# Antibody Fv substitutions against a dehydrogenase from Bacilli

Target dehydrogenase: MQYKDNELEISGKKIKFPKKIDEIKQNDEYVFVRLALIMNSSEYIEGEDNNVYAIDKMGNIVWQIKNSPPKDNLEFTCSPIVLMYVDESNHLFVTDFSGRRFKVNLKTGDMKMVSITK

Starting Fv, numbered sequentially along each chain: VH: QVHLVQSGAEVKEPGSSVTVSCKASGGLDSFDSISWVRQAPGQGLEWMGGINIFFGIVTSAQRFQGRVTFTADESTTTVYMDLSSLRSDDTAVYYCARLTLRDSKTSPRYVPHVLDSWGQGTLVTVSS VL: EIVMTQSPATLSLSSGERATLSCRASRSVGTKLAWYQQKPGQAPRLLIYDASTRETGFSARFAGSGSGTEFTLTISSLQSEDSAIYYCQQSYYFMRFTFGQGTKVEIK

Folding the sequences together gives this model.
């Protein structure tokens, strides 16, 4: 498995992302790709903060992370993912720019907040 | 406490470039960013952009894109603003300010971001 | 880009009067709004964040309110040291912030 700029090669398949790859993690089933945030616009672009992808071992994109407003109707600050962590039980945790840590549903890319890092 | 100390005033010719430094004594948390805000004489505040050293996030307001660059020296916790192709309406006081996190009193799930510490300001005068 | 509009431009009041400053956002920013105070020759100073939370070191005379697109800063009993320009600032999107044009508060 190799990556350069915006391309990942896995199992002989090349996958091209819209932005440069900043970080890769993996568990037993998936490769997780976090893209660099390049804010070249004064306008927020919907989906810009959804900067994590899950890739299966055959090179298929399974989901893009859903960094959407919480269902509990909290005032949501759109905030890109800056850290990924895979624990010993193959769970994916992500931390956004606000220091909020989320557990990621590995089937859907949905996020559930679990703590705030200070 | 973080204290932001900026480089001194500059007088520049039109078409030249300027670099303003901002040193964050007392260190920065990984989630802290340095924002740049300018104020032309007698005018309001204008956000220019900012940089988070630790995550390598850089942004700028669209009206400055192509002319402004933010860089950093992590070893000294110093941020630099480079503004190129200067013109007379770039005459302003340039502030750096720390963007940092606060606790929300209304919601435990929300994390407010504030500009809580400001540098002393750097006057850049563009004359011809 | 989220445009922040403040009114009035200048507010001239007597000492002890109530000052009411308005800030309007061009789209909802929830409670992601801060107020800054700037005295002549000084850098701005954080006054209120999260729409209504007062920063440590400011008198209870300062109160912020509002959400969505409409916000108010109230100074309940204007003192001479409150003469300054007040700016609202939205932080809805990280690192894409905008300020209002400011309201100057003067003591007659």
């Amino acid at each position: 498995m190799q990556y350069k700029d915006n391309e990942l090669e896995i199992s002989g398949k090349k996958i091209k992302f819209p932005k440069k790859i900043d970080e890769i993690k993996q568990n037993d089933e998936y490769v997780f790709v976090r893209l660099a945030l390049i804010m070249n616009s004064s306008e927020y672009i919907e989906g810009e903060d959804n900067n994590v992808y899950a890739i299966d071992k055959m090179g298929n994109i399974v989901w893009q992370i859903k960094n959407s407003p919480p269902k509990d109707n909290l005032e949501f600050t759109c905030s890109p993912i800056v850290l990924m962590y895979v624990d010993e039980s193959n769970h994916l945790f992500v931390t956004d720019f606000s220091g909020r840590r989320f557990k990621v549903n590995l089937k859907t890319g949905d996020m559930k907040m679990v703590s705030i890092t200070k | 406490q973080v204290h932001l100390v900026q480089s001194g005033a500059e007088v520049k010719e039109p078409g030249s470039s300027v670099t303003v430094s901002c040193k964050a004594s007392g260190g920065l948390d990984s989630f802290d960013s340095i924002s740049w805000v300018r104020q032309a004489p007698g005018q309001g505040l204008e956000w220019m952009g900012g940089i988070n050293i630790f995550f390598g996030i850089v942004t700028s307001a669209q009206r400055f894109q192509g002319r402004v660059t933010f860089t950093a020296d992590e070893s000294t916790t110093t941020v630099y603003m480079d503004l190129s192709s200067l013109r007379s309406d770039d005459t302003a006081v340039y502030y750096c300010a720390r963007l940092t996190l606060r606790d929300s009193k209304t919601s435990p799930r929300y994390v407010p971001h504030v500009l809580d510490s400001w540098g002393q300001g750097t006057l850049v005068t563009v004359s011809s | 880009e989220i445009v922040m509009t403040q009114s009035p431009a200048t507010l001239s009041l007597s000492s002890g009067e109530r000052a009411t400053l308005s800030c309007r956002a061009s789209r909802s920013v929830g409670t992601k709004l801060a107020w800054y105070q700037q005295k002549p020759g000084q850098a701005p100073r954080l006054l209120i964040y999260d729409a209504s939370t007062r920063e440590t070191g400011f008198s209870a005379r300062f109160a912020g309110s509002g959400s969505g697109t409409e916000f108010t800063l109230t100074i309940s009993s204007l003192q001479s040291e409150d003469s300054a320009i007040y700016y609202c600032q939205q932080s809805y999107y990280f690192m894409r912030f905008t300020f209002g044009q400011g309201t100057k508060v003067e003591i007659k």

All structures and binding outcomes here were computed, and none was measured.

## Heavy R109Q and light Y92L

Heavy R109, in CDR-H3, lay against target M113, while light Y92, in CDR-L3, grazed target F76, T77 and C78. Compared with the starting design, the variant carrying R109Q and Y92L showed essentially no change in predicted affinity. Heavy Q109 kept the M113 contact and made a backbone hydrogen bond to target R100, and light L92 remained peripheral. Neither original side chain seemed essential. The starting design remained the current lead.

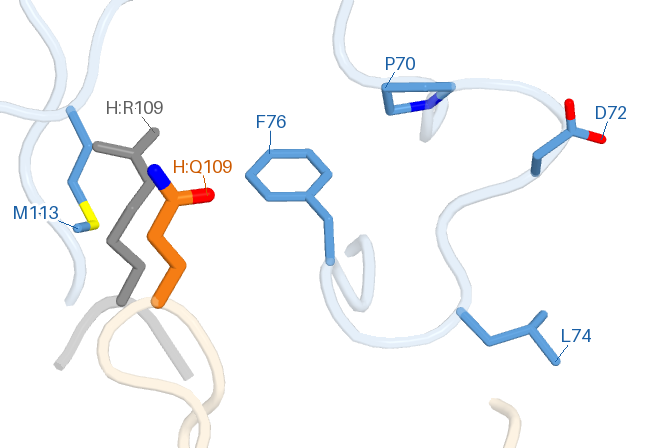
Heavy R109Q with target L74, F76 and M113, showing the old side chain in gray, the new in orange and target residues in blue. Dashes in these pictures mark polar contacts in a single prediction; the discussion ignores those that don't recur across predictions.

## Heavy D103N

Heavy D103, in CDR-H3, formed a salt bridge with target K118. In silico, D103N left affinity about the same. The neutral amide only brushed the lysine, suggesting that the ion pair had contributed little, as is common where water competes for charges. The substitution was not kept.

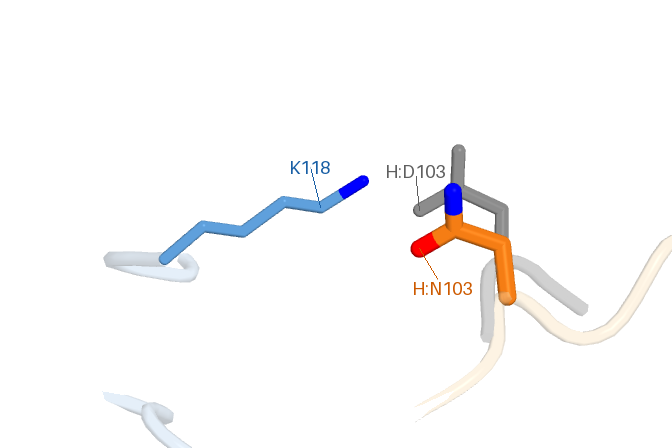
Heavy D103N with target K118.

## Heavy V111S

Heavy V111, in CDR-H3, made only glancing contact with target I116. By the model's reckoning, the V111S variant was a stronger binder than the current lead. Heavy S111 made a backbone hydrogen bond to target T77, heavy R109 paired its backbone with that of T77, and heavy P108 engaged target R100 and M113. Replacing a β-branched side chain with a small polar one probably let the loop settle against the target. This variant became the current lead.

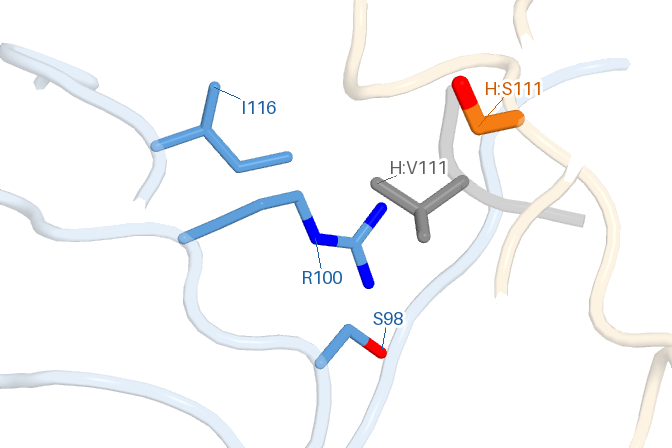
Heavy V111S with target S98, R100 and I116.

## Heavy F31L and light S28R

Heavy F31, in CDR-H1, covered target L83, T95, S98, G99 and T117, while light S28, in CDR-L1, skimmed target L74. Following F31L and S28R, the modelled complex was much less stable. Heavy L31 retained only G99 and T117, light R28 found no lasting partner, and heavy P108 lost its hydrogen bond to target R100. Leucine probably covered less than the flat ring had, though the light substitution may have shared the blame. Both were dropped.

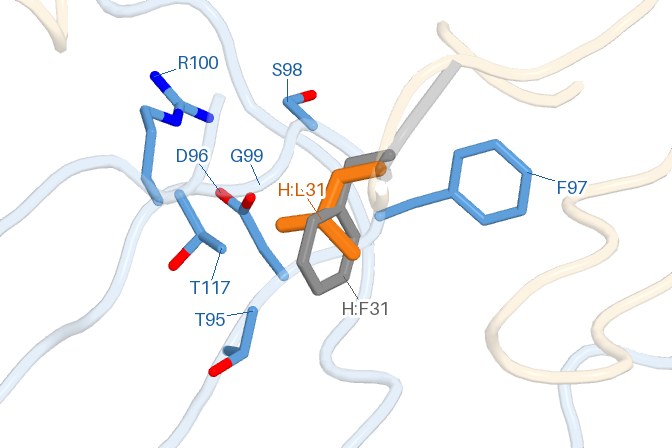
Heavy F31L with target T95, S98, G99 and T117.

## Heavy F31Y

Here F31Y alone added a hydroxyl to the heavy-chain ring that spanned target L83, T95, S98, G99 and T117. The predicted effect was a looser hold on the target. The Fv shifted, leaving heavy Y31 against target F97 and G99, and heavy I57 lost target V82. Together with the leucine variant, this suggested a site suited to a ring without a polar tip. Phenylalanine was retained.

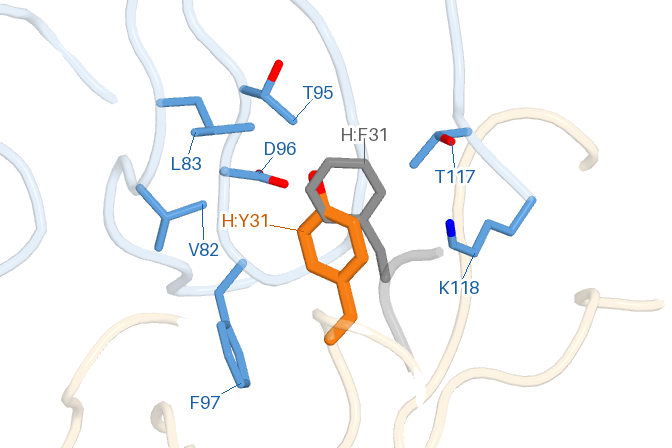
Heavy F31Y with target L83, T95, F97 and T117.

## Heavy D29S and R109E

Heavy D29, in CDR-H1, rested against target K118. Heavy R109 touched target F76, F102 and M113 and bonded to the T77 backbone, with its positive charge close to target R100. Relative to the current lead, the binder carrying D29S and R109E showed a gain in predicted affinity.

Heavy S29 made no persistent contact. Heavy E109 kept F76, M113 and the T77 bond and added a backbone hydrogen bond to R100, while heavy Y110 bonded to the backbone of target P69. Relief of repulsion near R100 was a plausible cause, but neither substitution was tested alone. Both entered the current lead.

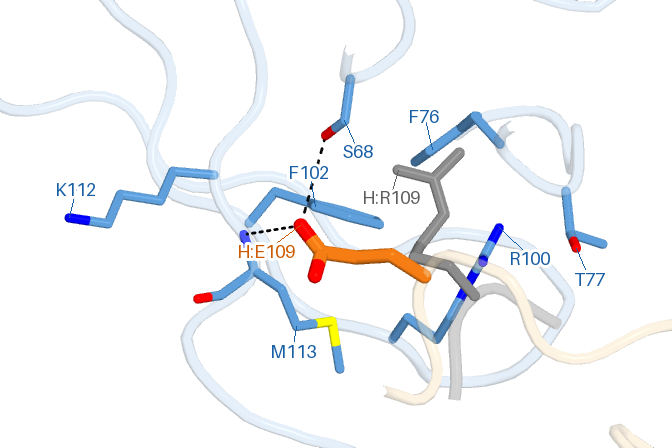
Heavy R109E with target F76, T77, R100 and M113.

## Light G30K

Light G30, in CDR-L1, was only just in reach of target E75. In silico, G30K did not appreciably alter affinity. The lysine lay against E75 without forming a salt bridge, and light Y92 picked up target C78. These contacts may have been too exposed to offset the cost of ordering a flexible side chain. Glycine stayed.

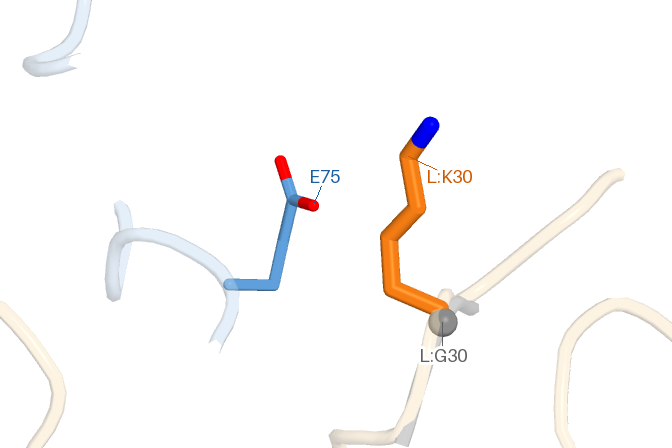
Light G30K with target E75.

## Heavy S111V and H113L

In CDR-H3, heavy S111 made a backbone hydrogen bond to target T77, and heavy H113 leaned on T77 and hydrogen-bonded to target S98. The S111V and H113L variant was computed to be a far weaker binder than the current lead. The Fv moved, heavy V111 met target S98 and R100 in place of T77, and heavy L113 disengaged. The result agreed with the earlier preference for serine. Leucine also could not reproduce the histidine's hydrogen bond, although its share of the loss was unknown. Neither was kept.

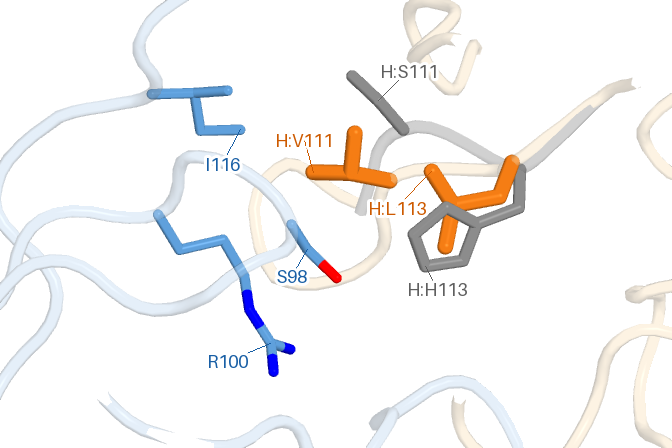
Heavy S111V and H113L with target S98, R100 and I116, the old binder laid onto the new pose.

## Heavy I57Q and L101Y

Heavy I57, in CDR-H2, touched target V82 and F97, and heavy L101, in CDR-H3, touched target S98 and R100. After I57Q and L101Y, the complex was predicted to be less stable. Both new residues kept those partners, and heavy Y101 even hydrogen-bonded to R100, but heavy framework residue Q65 lost target M39. The local contacts did not explain the decline, and the current lead stood.

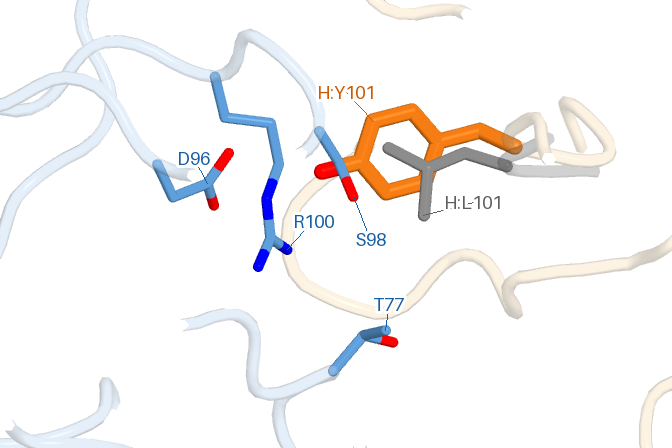
Heavy L101Y with target T77, S98 and R100.

## Heavy E109G

E109G removed the heavy-chain side chain at a position that contacted target F76 and M113 and made backbone hydrogen bonds to T77 and R100. The modelled hold on the target became much looser. Heavy G109 merely skirted R100, M113 and I116, both hydrogen bonds disappeared, and the Fv repositioned. Lost packing and glycine's flexibility probably unsettled the loop, showing how backbone bonds can depend on a side chain. Glutamate was retained.

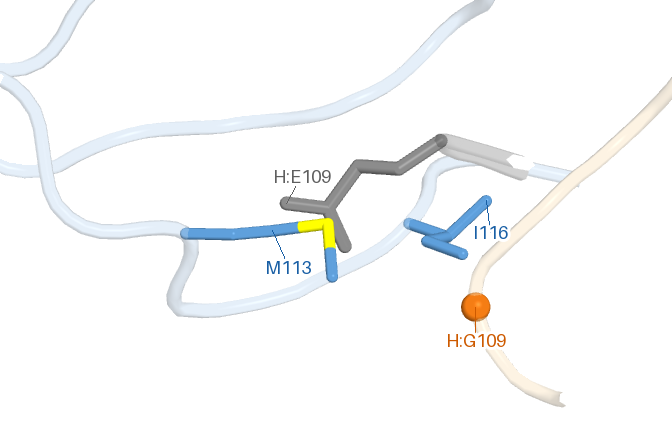
Heavy E109G with target M113 and I116, the old binder laid onto the new pose.

## Heavy S33N and E109I

Heavy S33, in CDR-H1, sat against target F97, while heavy E109 engaged target F76, T77, R100 and M113. Against the current lead, the binder with S33N and E109I showed a loss of predicted affinity. Heavy N33 still touched F97, but heavy N52 no longer did. Heavy I109 preserved the packing and the R100 bond but lost the backbone pairing with T77. Branching near the backbone at 109 or added bulk at 33 could have been responsible. Both were discarded.

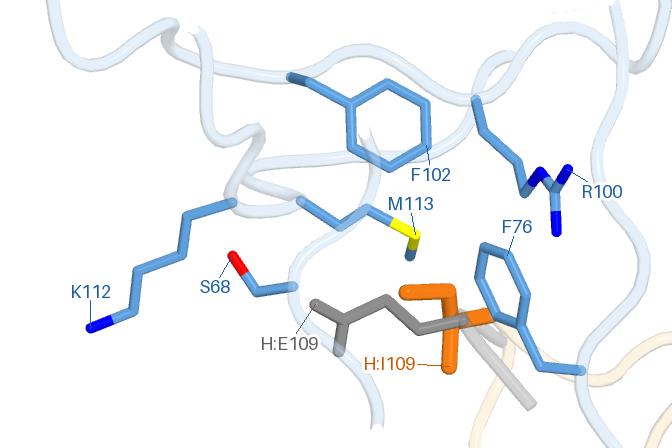
Heavy E109I with target F76, R100 and M113.

## Light R27L and R96I

Light R27, in CDR-L1, touched target Y44 and formed a salt bridge with E46. Light R96, in CDR-L3, contacted target M39 and Y44, hydrogen-bonded to the backbone of S41, S42 and E43, and formed a salt bridge with E48. In silico, R27L with R96I lowered affinity. Light L27 lost touch with the target, and light I96 kept only Y44. Aliphatic side chains apparently could not satisfy this acidic loop, though the cost of each was not separated. Both arginines stayed.

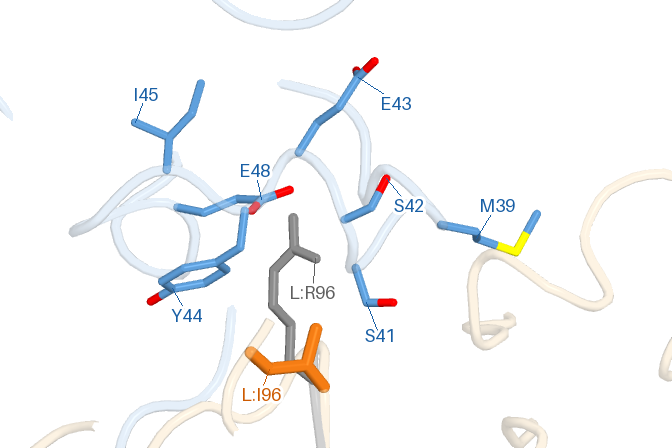
Light R96I with target M39, S41, S42, E43, Y44 and E48.

## Heavy I57L and light Y92W

Heavy I57 contacted target V82 and F97, and light Y92 lay against target E75. According to the model, the I57L and Y92W variant bound far more weakly than the current lead. The Fv adopted a different placement, with heavy L57 on target L37 and F97 and light W92 on target L74. Heavy Q62 lost target M39 and S41. The reshaped aliphatic chain or the larger ring may have displaced the binder, and neither was carried forward.

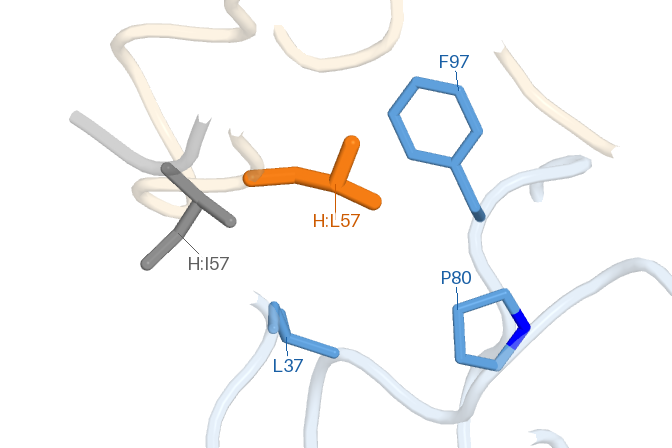
Heavy I57L with target L37, P80 and F97, the old binder laid onto the new pose.

## Heavy I51V

Heavy I51, in CDR-H2, had only slight contact with target F97. With I51V, the computed complex was about equally stable. Valine was similarly marginal, so the missing carbon seemed to matter little, although heavy Q65 no longer lay against target M39. The current lead was unchanged.

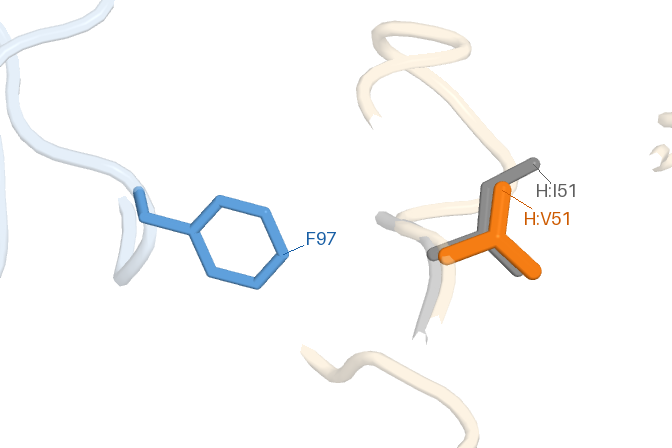
Heavy I51V with target F97.

## Heavy S30R and E109N

Heavy S30, in CDR-H1, hydrogen-bonded to the backbone of target T117 and K118, and heavy E109 held target F76, T77, R100 and M113. The change to S30R and E109N gave a much looser predicted hold. Heavy R30 found no stable contact, heavy N109 kept only M113, and heavy Y110 lost target P69, K71 and L74. Arginine probably could not mimic serine's short-range bonds, and asparagine may have been too short to seat CDR-H3. Their effects were not separated, and both were dropped.

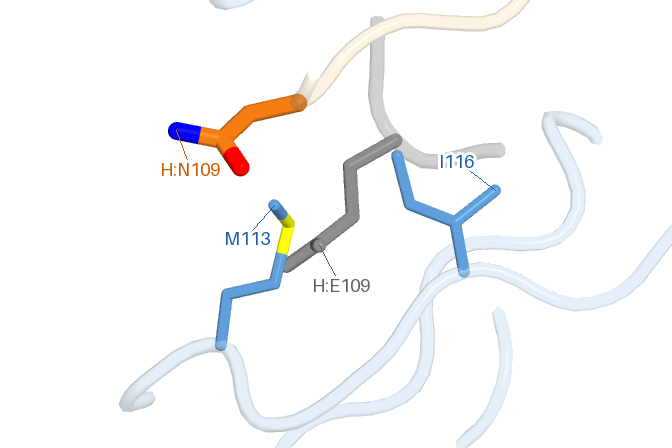
Heavy E109N with target M113 and I116, the old binder laid onto the new pose.

## Heavy I57N and V58N

In CDR-H2, heavy I57 touched target V82 and F97, while heavy V58 grazed target L37 and F97. The binder carrying I57N and V58N showed about the same predicted affinity as the current lead. Heavy N57 kept only V82, heavy N58 stayed marginal, and light Y92 gained a hydrogen bond to target E75. Position 57 thus seemed not to require a hydrophobic residue, which cautioned against blaming it alone for the earlier losses. The pair was not adopted.

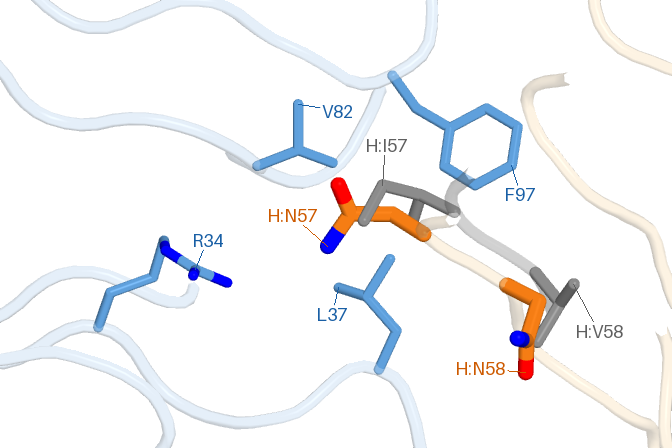
Heavy I57N and V58N with target L37, V82 and F97.

## The final design and what the target favors

The best design carried heavy D29S, R109E and V111S. It was predicted to bind far better than the start, with a confidently modelled interface.

Final sequence: VH: QVHLVQSGAEVKEPGSSVTVSCKASGGLSSFDSISWVRQAPGQGLEWMGGINIFFGIVTSAQRFQGRVTFTADESTTTVYMDLSSLRSDDTAVYYCARLTLRDSKTSPEYSPHVLDSWGQGTLVTVSS VL: EIVMTQSPATLSLSSGERATLSCRASRSVGTKLAWYQQKPGQAPRLLIYDASTRETGFSARFAGSGSGTEFTLTISSLQSEDSAIYYCQQSYYFMRFTFGQGTKVEIK

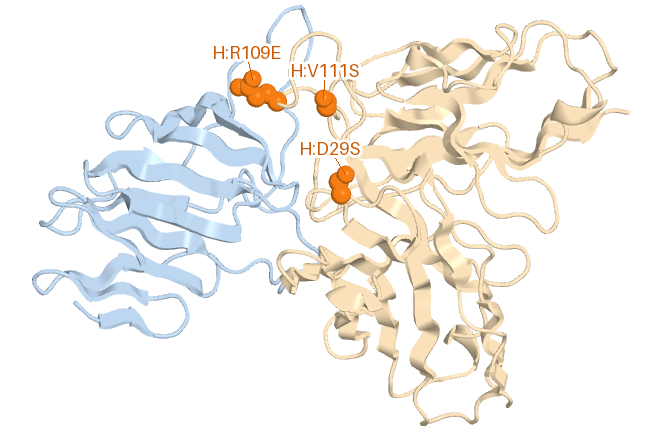
The whole final complex, with the target in pale blue, the binder in pale orange and side chains that differ from the start as orange spheres.

The predictions favored a CDR-H3 held by backbone hydrogen bonds to target T77 and R100. That called for a small serine at heavy 111 and a long, unbranched side chain at heavy 109 to lie against target F76 and M113, with glutamate present in the best design. Heavy Y110 covered target K71 and L74 to F76, and heavy H113 supplied a hydrogen bond to target S98.

Elsewhere, the models favored phenylalanine at heavy 31 and retaining serine at heavy 30, beside the target's C-terminus. Heavy F55 covered target V82 and L83, while heavy S33, N52 and I57 and light F94 gathered around target F97. Arginines at light 27 and 96 complemented the acidic loop bearing target E46 and E48.

The clearest things to avoid, each tested singly, were glycine at heavy 109, valine at heavy 111 and tyrosine at heavy 31. Paired substitutions also argued against stripping the light-chain arginines or the polar groups at heavy 30 and 113. Peripheral changes at heavy 51, heavy 103 and light 30 made little predicted difference.